The target is small ribosomal subunit protein bS6 from Treponema denticola.

Target sequence: MRNYELMTVFPVEEDLYKPGIDALHSILADFGVQIKSEEPFGDRDLAYEIKKKTKGRYVLFNIEADPAKMIELDKRFKLITQMLTYLFVRLED

Starting antibody Fv, numbered sequentially along each chain: VH: QVQLVQSGAEVKKPGASVKVSCKAFGYTFNNDVMHWVRQAPGQGLEWVGWIFQQYKLTNYAQKFQGRVTMTRDTSISTAYMELSRLRSDDTAVYYCARRRTYDPEDVIWGQGTMVTVSS VL: DIQMTQSPSSVSASVGDRVTIACRASESISTKLNWYQQRPGKAPQLLIYAASSLRSGVPSRFSGSGSGTDFTLTINSLQPEDFATYYCQQNYTDTLTFGGGTKLEIK

This is the structural model for those sequences.
């Protein structure tokens, strides 16, 4: 198990945000990922349009996950249509 | 030892700018949120903003929007806050404070930098 | 923005007294509330996080309680070093909003 930061960006519209973050939580649970924290980083203008949106809701997760599962986890995340983008950062400390 | 050491006191005239530095010792300087908080003489704490360099994000309190810029230079473990178009009511002690995003008790404050704005 | 209202603004008390300080948020912040102590001329120091969790090294005479909008800090059996200003601070959003502070003075 290793520690990752996972920055996620969702649409700001609640009827898109809620299904997106629920799908994310479900996938994390399916892969046995431990969520250590979930923290908002605000609604912000995007630097460029993503999935026809100009604003995004940033949510930061600190997680523990099996590194062997990260490729498949990433493939599942790409299927979340309501999530605009995401980034995993491995923490070595 | 983990600590934040800030630059020395500054005296400025109205209309000038000030740039306060905050240098980090004893930890890896890239996955933390650096906050800036000020305190006018005899007054309470006022949040100025934060910078999260890992994701190149900043957030400034509305009252400082357009006048404040926060930057970090990770190669020398130093954060900066620059405040422009100074006025007398910007006279305050300015603190940097670092927090980790997953450990809520891991909060470290700098010693503060007095900025005096006088005509 | 979430406004934090502290009361009282000051309190005079004696060593050995019990003091309770209140903090109210303008909307629900769950348990996302910190308490800070600031001694004169010093930077603030975190005492309590998540409304009720003591930071390592904080004496057990300090306690915090509350959730939602109403929170309290209680100091049992005041010591000379407890005379300071106390601030609540919400971290439910990505902004830090502080209460106005409560100055605790020796009677």
């Amino acid at each position: 198990m290793r520690n990752y930061e996972l920055m996620t960006v969702f649409p700001v519209e609640e009827d898109l945000y809620k299904p997106g973050i629920d799908a994310l939580h479900s996938i994390l649970a399916d892969f046995g990922v431990q969520i250590k924290s979930e923290e908002p980083f605000g609604d912000r203008d995007l630097a460029y349009e993503i999935k026809k949106k100009t604003k995004g809701r940033y949510v930061l997760f600190n997680i523990e996950a099996d590194p062997a599962k990260m490729i498949e986890l990433d493939k599942r995340f790409k299927l979340i249509t309501q999530m605009l983008t995401y980034l995993f950062v491995r923490l070595e400390d | 030892q983990v600590q934040l050491v800030q630059s020395g006191a500054e005296v400025k005239k109205p209309g000038a700018s000030v740039k306060v530095s905050c240098k980090a010792f004893g930890y890896t300087f890239n996955n933390d949120v650096m906050h800036w908080v000020r305190q006018a003489p005899g007054q309470g704490l006022e949040w100025v903003g934060w910078i999260f360099q890992q994701y190149k994000l900043t957030n400034y309190a509305q009252k400082f929007q357009g006048r404040v810029t926060m930057t970090r230079d990770t190669s020398i473990s130093t954060a900066y806050m620059e405040l422009s178009r100074l006025r007398s009511d910007d006279t305050a002690v300015y603190y940097c404070a670092r927090r980790r995003t997953y450990d809520p008790e891991d909060v470290i404050w700098g010693q503060g930098t007095m900025v005096t704005v006088s005509s | 923005d979430i406004q934090m209202t502290q009361s009282p603004s000051s309190v005079s008390a004696s060593v050995g007294d019990r003091v309770t300080i209140a903090c109210r948020a303008s909307e629900s912040i769950s348990t996302k509330l910190n308490w800070y102590q600031q001694r004169p001329g010093k930077a603030p120091q975190l005492l309590i996080y998540a409304a009720s969790s003591l930071r390592s090294g904080v004496p057990s005479r300090f306690s915090g309680s509350g959730s939602g909008t109403d929170f309290t800090l209680t100091i049992n059996s005041l010591q000379p070093e407890d005379f300071a200003t106390y601030y609540c601070q919400q971290n439910y959003t990505d902004t830090l909003t502080f209460g106005g502070g409560t100055k605790l003075e020796i009677k």

All structures and binding outcomes here are computational predictions, and none has been measured.

The first variant, H:Thr58→Ile, scores about level with the starting design, which remains the running best. (H: and L: mark the antibody's heavy and light chains; unprefixed residues belong to the target.) This CDR-H2 position hydrogen-bonds to Arg44 through the backbone with either residue, which probably explains the tolerance.

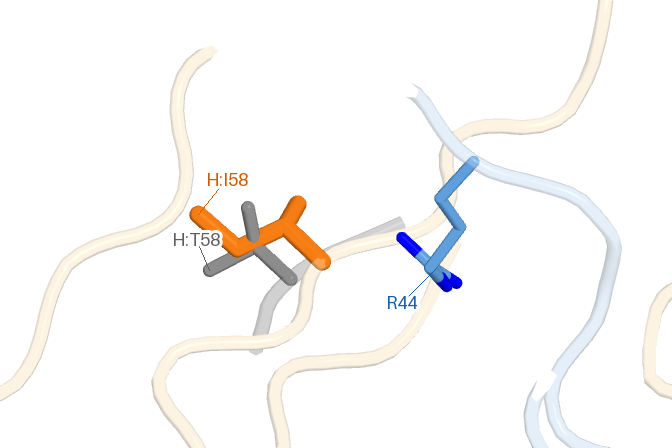
H:Thr58→Ile beside Arg44, with the old side chain in gray, the new one in orange and target residues in blue. Dashes in these pictures mark polar contacts in a single prediction; the text counts only contacts that most of the models share.

H:Leu57→Tyr is predicted to bind far more weakly. The CDR-H2 leucine rests against Arg44 and Tyr58, where a larger, rigid ring may not fit. The variant cannot be placed reliably on the target, so crowding is only an inference.

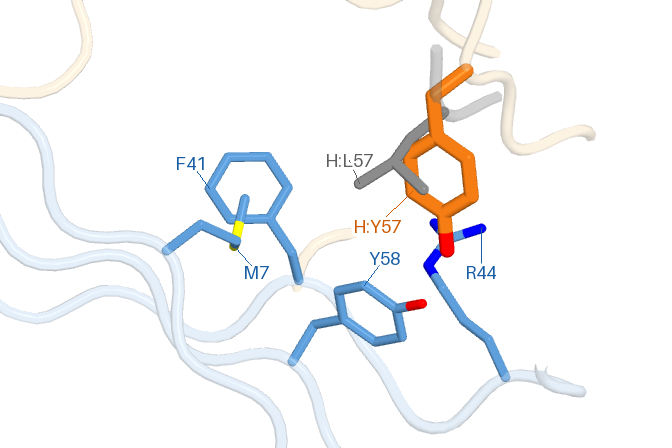
H:Leu57→Tyr laid onto the earlier design's pose, with Met7, Phe41, Arg44 and Tyr58.

With L:Asp94→Gly, predicted affinity decreases. The CDR-L3 aspartate lies against Phe41 and forms a salt bridge with Arg44, whereas glycine only grazes Pro40 and Gly42. The antibody shifts, bringing L:Tyr92 to Glu14 but separating H:Leu57 from Tyr58 and H:Thr101 from Leu60. The aspartate side chain may therefore help orient the binder.

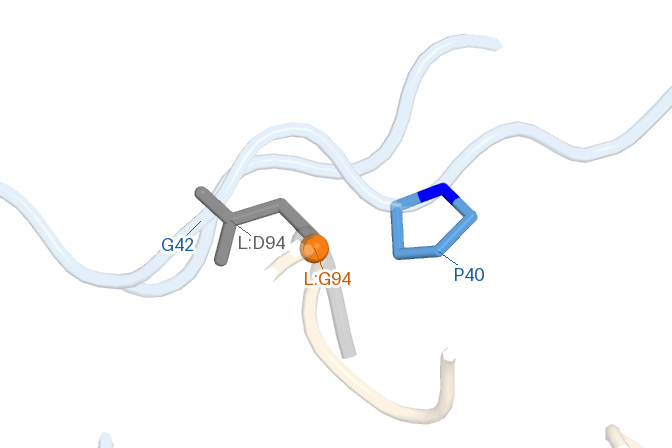
L:Asp94→Gly near Pro40 and Gly42, with the old binder laid onto the new pose.

At the same position, L:Asp94→Phe scores far below the running best. No dependable complex emerges, but phenylalanine cannot pair with Arg44 as a carboxylate does and may be too bulky beside Phe41. Together with the glycine result, this suggests a preference for a compact polar side chain.

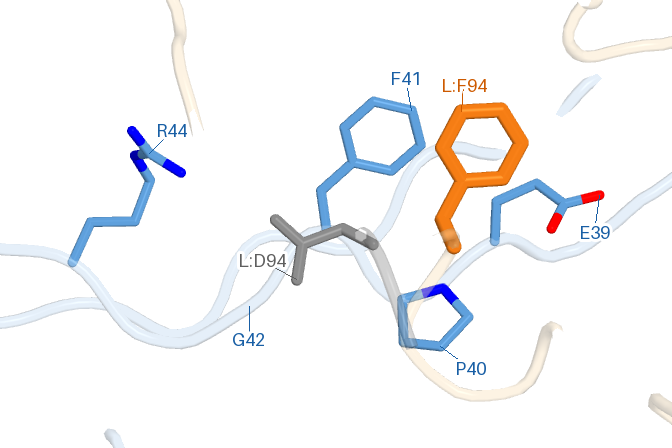
L:Asp94→Phe with Glu39, Pro40, Phe41, Gly42 and Arg44.

H:Tyr55→Asn is predicted to be severely damaging. This CDR-H2 tyrosine hydrogen-bonds to Glu5 and covers a hydrophobic patch formed by Met7, Leu60, Leu87 and Val89 on the target's strands. Asparagine is probably too short and polar to do both jobs, although its own placement is uncertain.

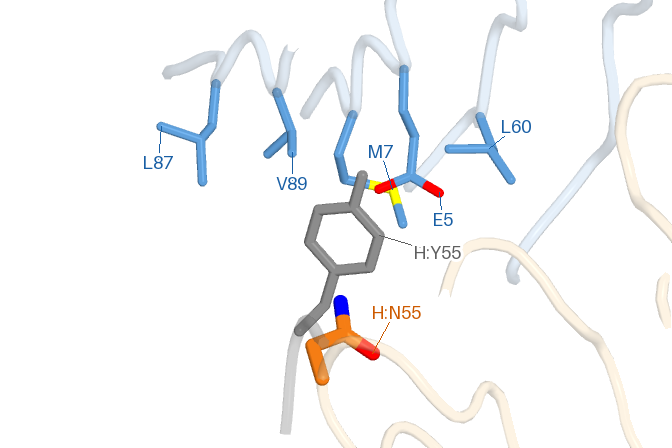
H:Tyr55→Asn with Glu5, Met7, Leu60, Leu87 and Val89.

In CDR-H3, H:Thr101→Ser underperforms in silico. Serine keeps the hydrogen bond to Asn62 but loses the packing against Leu60. The two residues differ by a methyl group, so that small nonpolar contribution appears to matter.

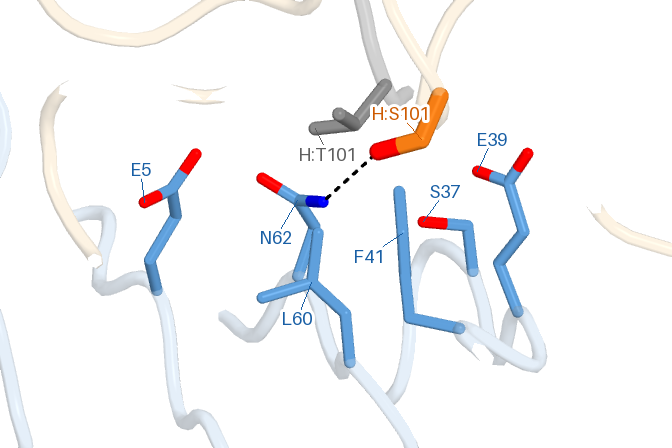
H:Thr101→Ser among target residues including Phe41, Leu60 and Asn62.

H:Gln54→Tyr is predicted to bind more tightly and becomes the running best. The CDR-H2 glutamine only brushes Glu5 and Val89, while tyrosine settles against Val89, plausibly because its ring offers the valine a broader nonpolar surface. H:Thr101 also gains contact with Phe41.

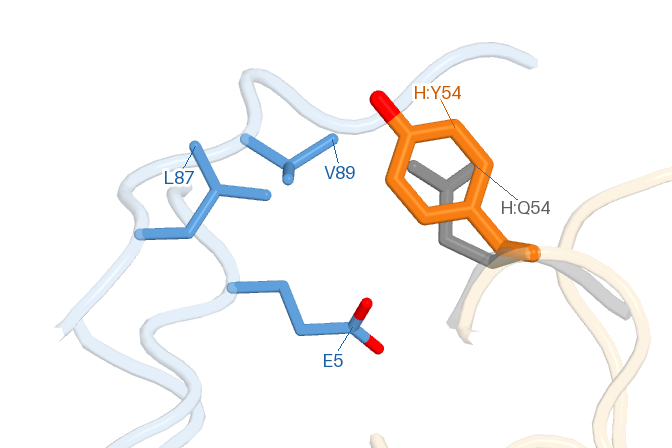
H:Gln54→Tyr with Glu5, Leu87 and Val89.

Adding H:Asn31→His increases predicted affinity, and the mutation is carried forward. In CDR-H1, asparagine hardly reaches Glu5 or Leu91. Histidine both hydrogen-bonds to Glu5 and lies against it, as suits a ring that can donate a hydrogen bond to a carboxylate. This apparently outweighs packing lost elsewhere, at Arg44, Phe41 and Asn62.

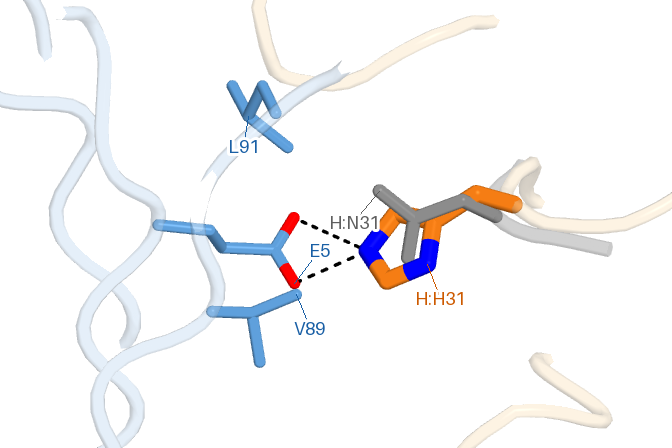
H:Asn31→His with Glu5, Val89 and Leu91.

Predicted affinity decreases sharply with H:Arg99→Pro. The CDR-H3 arginine forms a salt bridge with Glu39, while proline makes no lasting contact. Nearby, H:Thr101 loses its hold on Glu5 and Leu60 and its backbone hydrogen bond to Asn62, suggesting that proline distorts the loop as well as removing the charge.

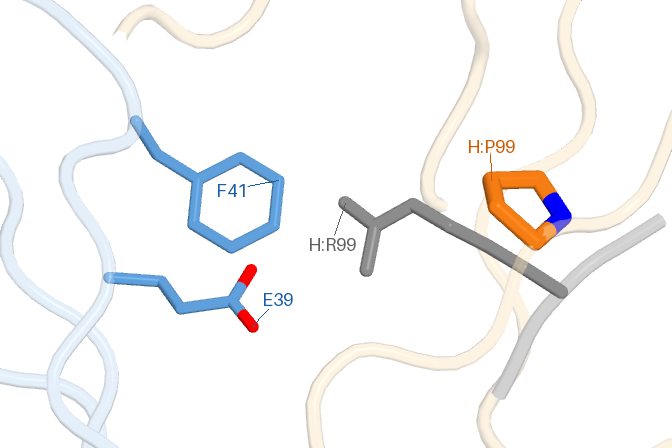
H:Arg99→Pro beside Glu39 and Phe41.

H:Tyr102→Asn is predicted to be tolerated, with no clear gain, so tyrosine stays. Either residue at this CDR-H3 position leans on Leu91 in a target loop, so the ring seems dispensable. H:Thr101 loses a hydrogen bond to Asn62 without evident cost.

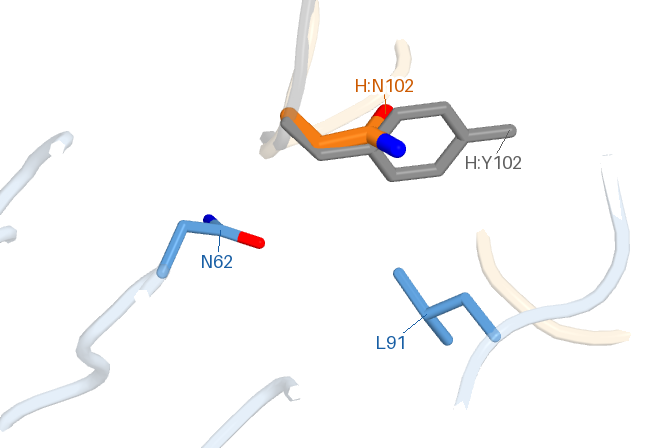
H:Tyr102→Asn beside Asn62 and Leu91.

L:Leu96→Val outperforms the running best in silico and is kept. Neither residue at this CDR-L3 position consistently touches the target, so direct contacts do not explain the result. L:Asp94 gains packing against Gly42, which may mean that the smaller side chain lets the loop settle differently.

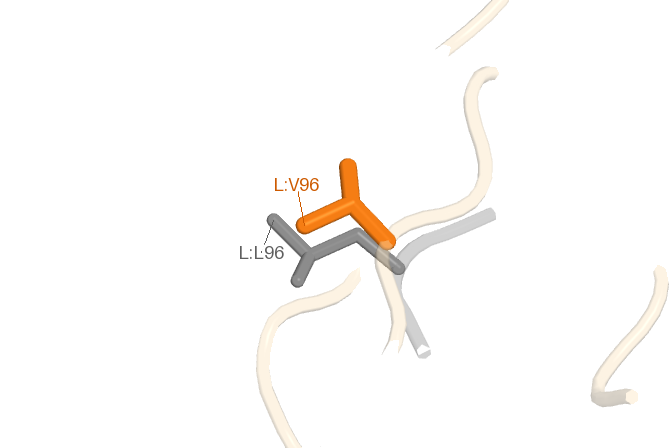
L:Leu96→Val, with no target residue close enough to be drawn.

Also in CDR-L3, L:Thr93→Trp scores below the running best. Threonine only skims Pro40, whereas tryptophan spreads over Pro40, Gly42 and Arg57. However, H:Thr101 loses its backbone hydrogen bond to Asn62, and H:Tyr102 leaves Leu91. The added bulk seems to come at the expense of the fit of CDR-H3.

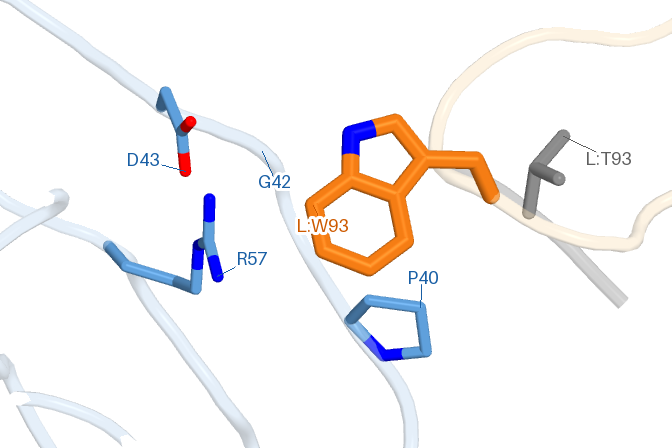
L:Thr93→Trp with Pro40, Gly42, Asp43 and Arg57.

H:Asn59→His leaves predicted affinity essentially unchanged and is not adopted. Both residues sit in CDR-H2 at the fringe of Arg44. L:Asp94 recovers its salt bridge to Arg44, absent from the running best, but gives up Gly42, and these changes may offset each other.

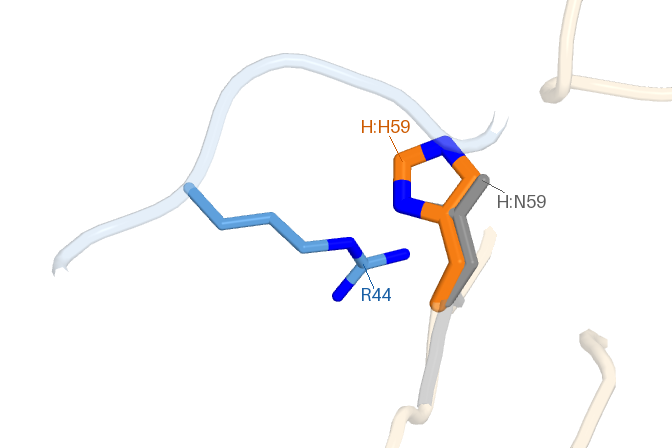
H:Asn59→His beside Arg44.

The H:Arg99→Gly variant is predicted to bind more weakly. The salt bridge to Glu39 disappears, and H:Val33 loses contact with Phe41 while H:Thr101 gains it. Glycine and proline both remove the positive charge and both score lower, which points to the value of that ion pair.

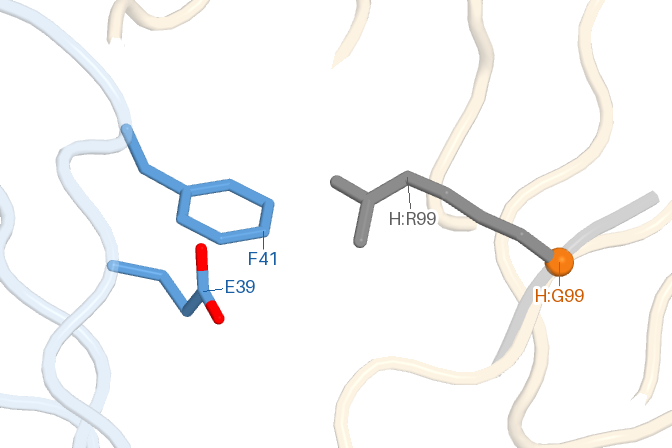
H:Arg99→Gly beside Glu39 and Phe41.

H:Thr101→Met underperforms in silico by a wide margin. Methionine touches Glu39, Phe41 and Leu60 and keeps the backbone hydrogen bond to Asn62, but threonine's side-chain hydrogen bonds to Glu5 and Asn62 are gone. H:Phe52 also loses Leu60. Taken with the serine variant, this suggests that the site suits a small residue with both a hydroxyl and a methyl group.

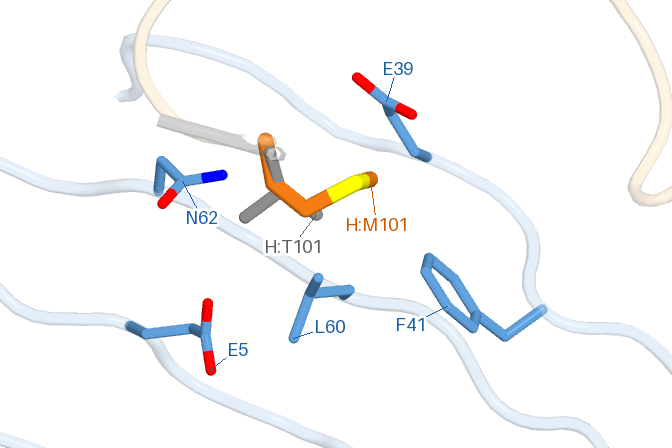
H:Thr101→Met with Glu5, Glu39, Phe41, Leu60 and Asn62.

H:Phe52→Asp is predicted to be highly damaging. The CDR-H2 phenylalanine spans Phe41 and Leu60, while aspartate reaches only Phe41. H:Val33 also parts from Phe41, and H:Leu57 from Tyr58. A short, charged side chain is probably costly to bury against this hydrophobic surface.

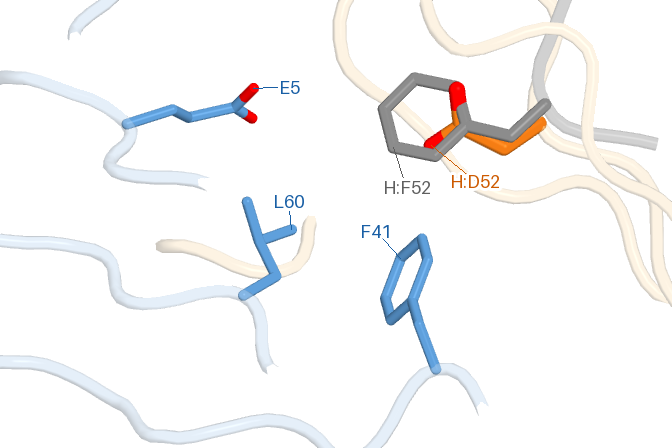
H:Phe52→Asp with Glu5, Phe41 and Leu60.

The best design overall carries H:Asn31→His/H:Gln54→Tyr/L:Leu96→Val and is predicted to bind far more tightly than the start, with a confidently modelled interface.

Final sequence: VH: QVQLVQSGAEVKKPGASVKVSCKAFGYTFNHDVMHWVRQAPGQGLEWVGWIFQYYKLTNYAQKFQGRVTMTRDTSISTAYMELSRLRSDDTAVYYCARRRTYDPEDVIWGQGTMVTVSS VL: DIQMTQSPSSVSASVGDRVTIACRASESISTKLNWYQQRPGKAPQLLIYAASSLRSGVPSRFSGSGSGTDFTLTINSLQPEDFATYYCQQNYTDTVTFGGGTKLEIK

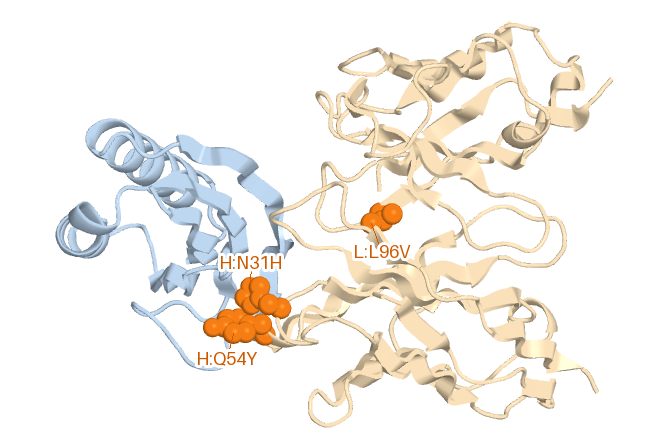
The final complex, with the target in pale blue, the binder in pale orange and the side chains that differ from the start as orange spheres.

Against this target, the predictions favor nonpolar and aromatic side chains over the exposed face of the strands. H:Val33, H:Trp50 and H:Phe52 gather around Phe41, with H:Phe52 extending to Leu60. H:Tyr54 covers Val89, H:Tyr55 covers Met7, and H:Leu57 fits against Arg44 and Tyr58.

Around that patch, they favor matched polar partners: hydrogen-bonding rings at H:His31 and H:Tyr55 for Glu5, a positive charge at H:Arg99 for Glu39, and the small, branched H:Thr101 between Glu5, Leu60 and Asn62. In the light chain, they prefer L:Asp94 beside Phe41 and Gly42, with L:Val96 perhaps helping indirectly. H:Thr58, H:Asn59 and H:Tyr102 each tolerate the substitution tried.

The changes to avoid are large rings in place of H:Leu57, L:Thr93 or L:Asp94, short polar residues in place of H:Phe52 or H:Tyr55, glycine at L:Asp94, glycine or proline at H:Arg99, and serine or methionine at H:Thr101. Extra contact at one position is not enough to raise predicted affinity if it costs more important interactions elsewhere.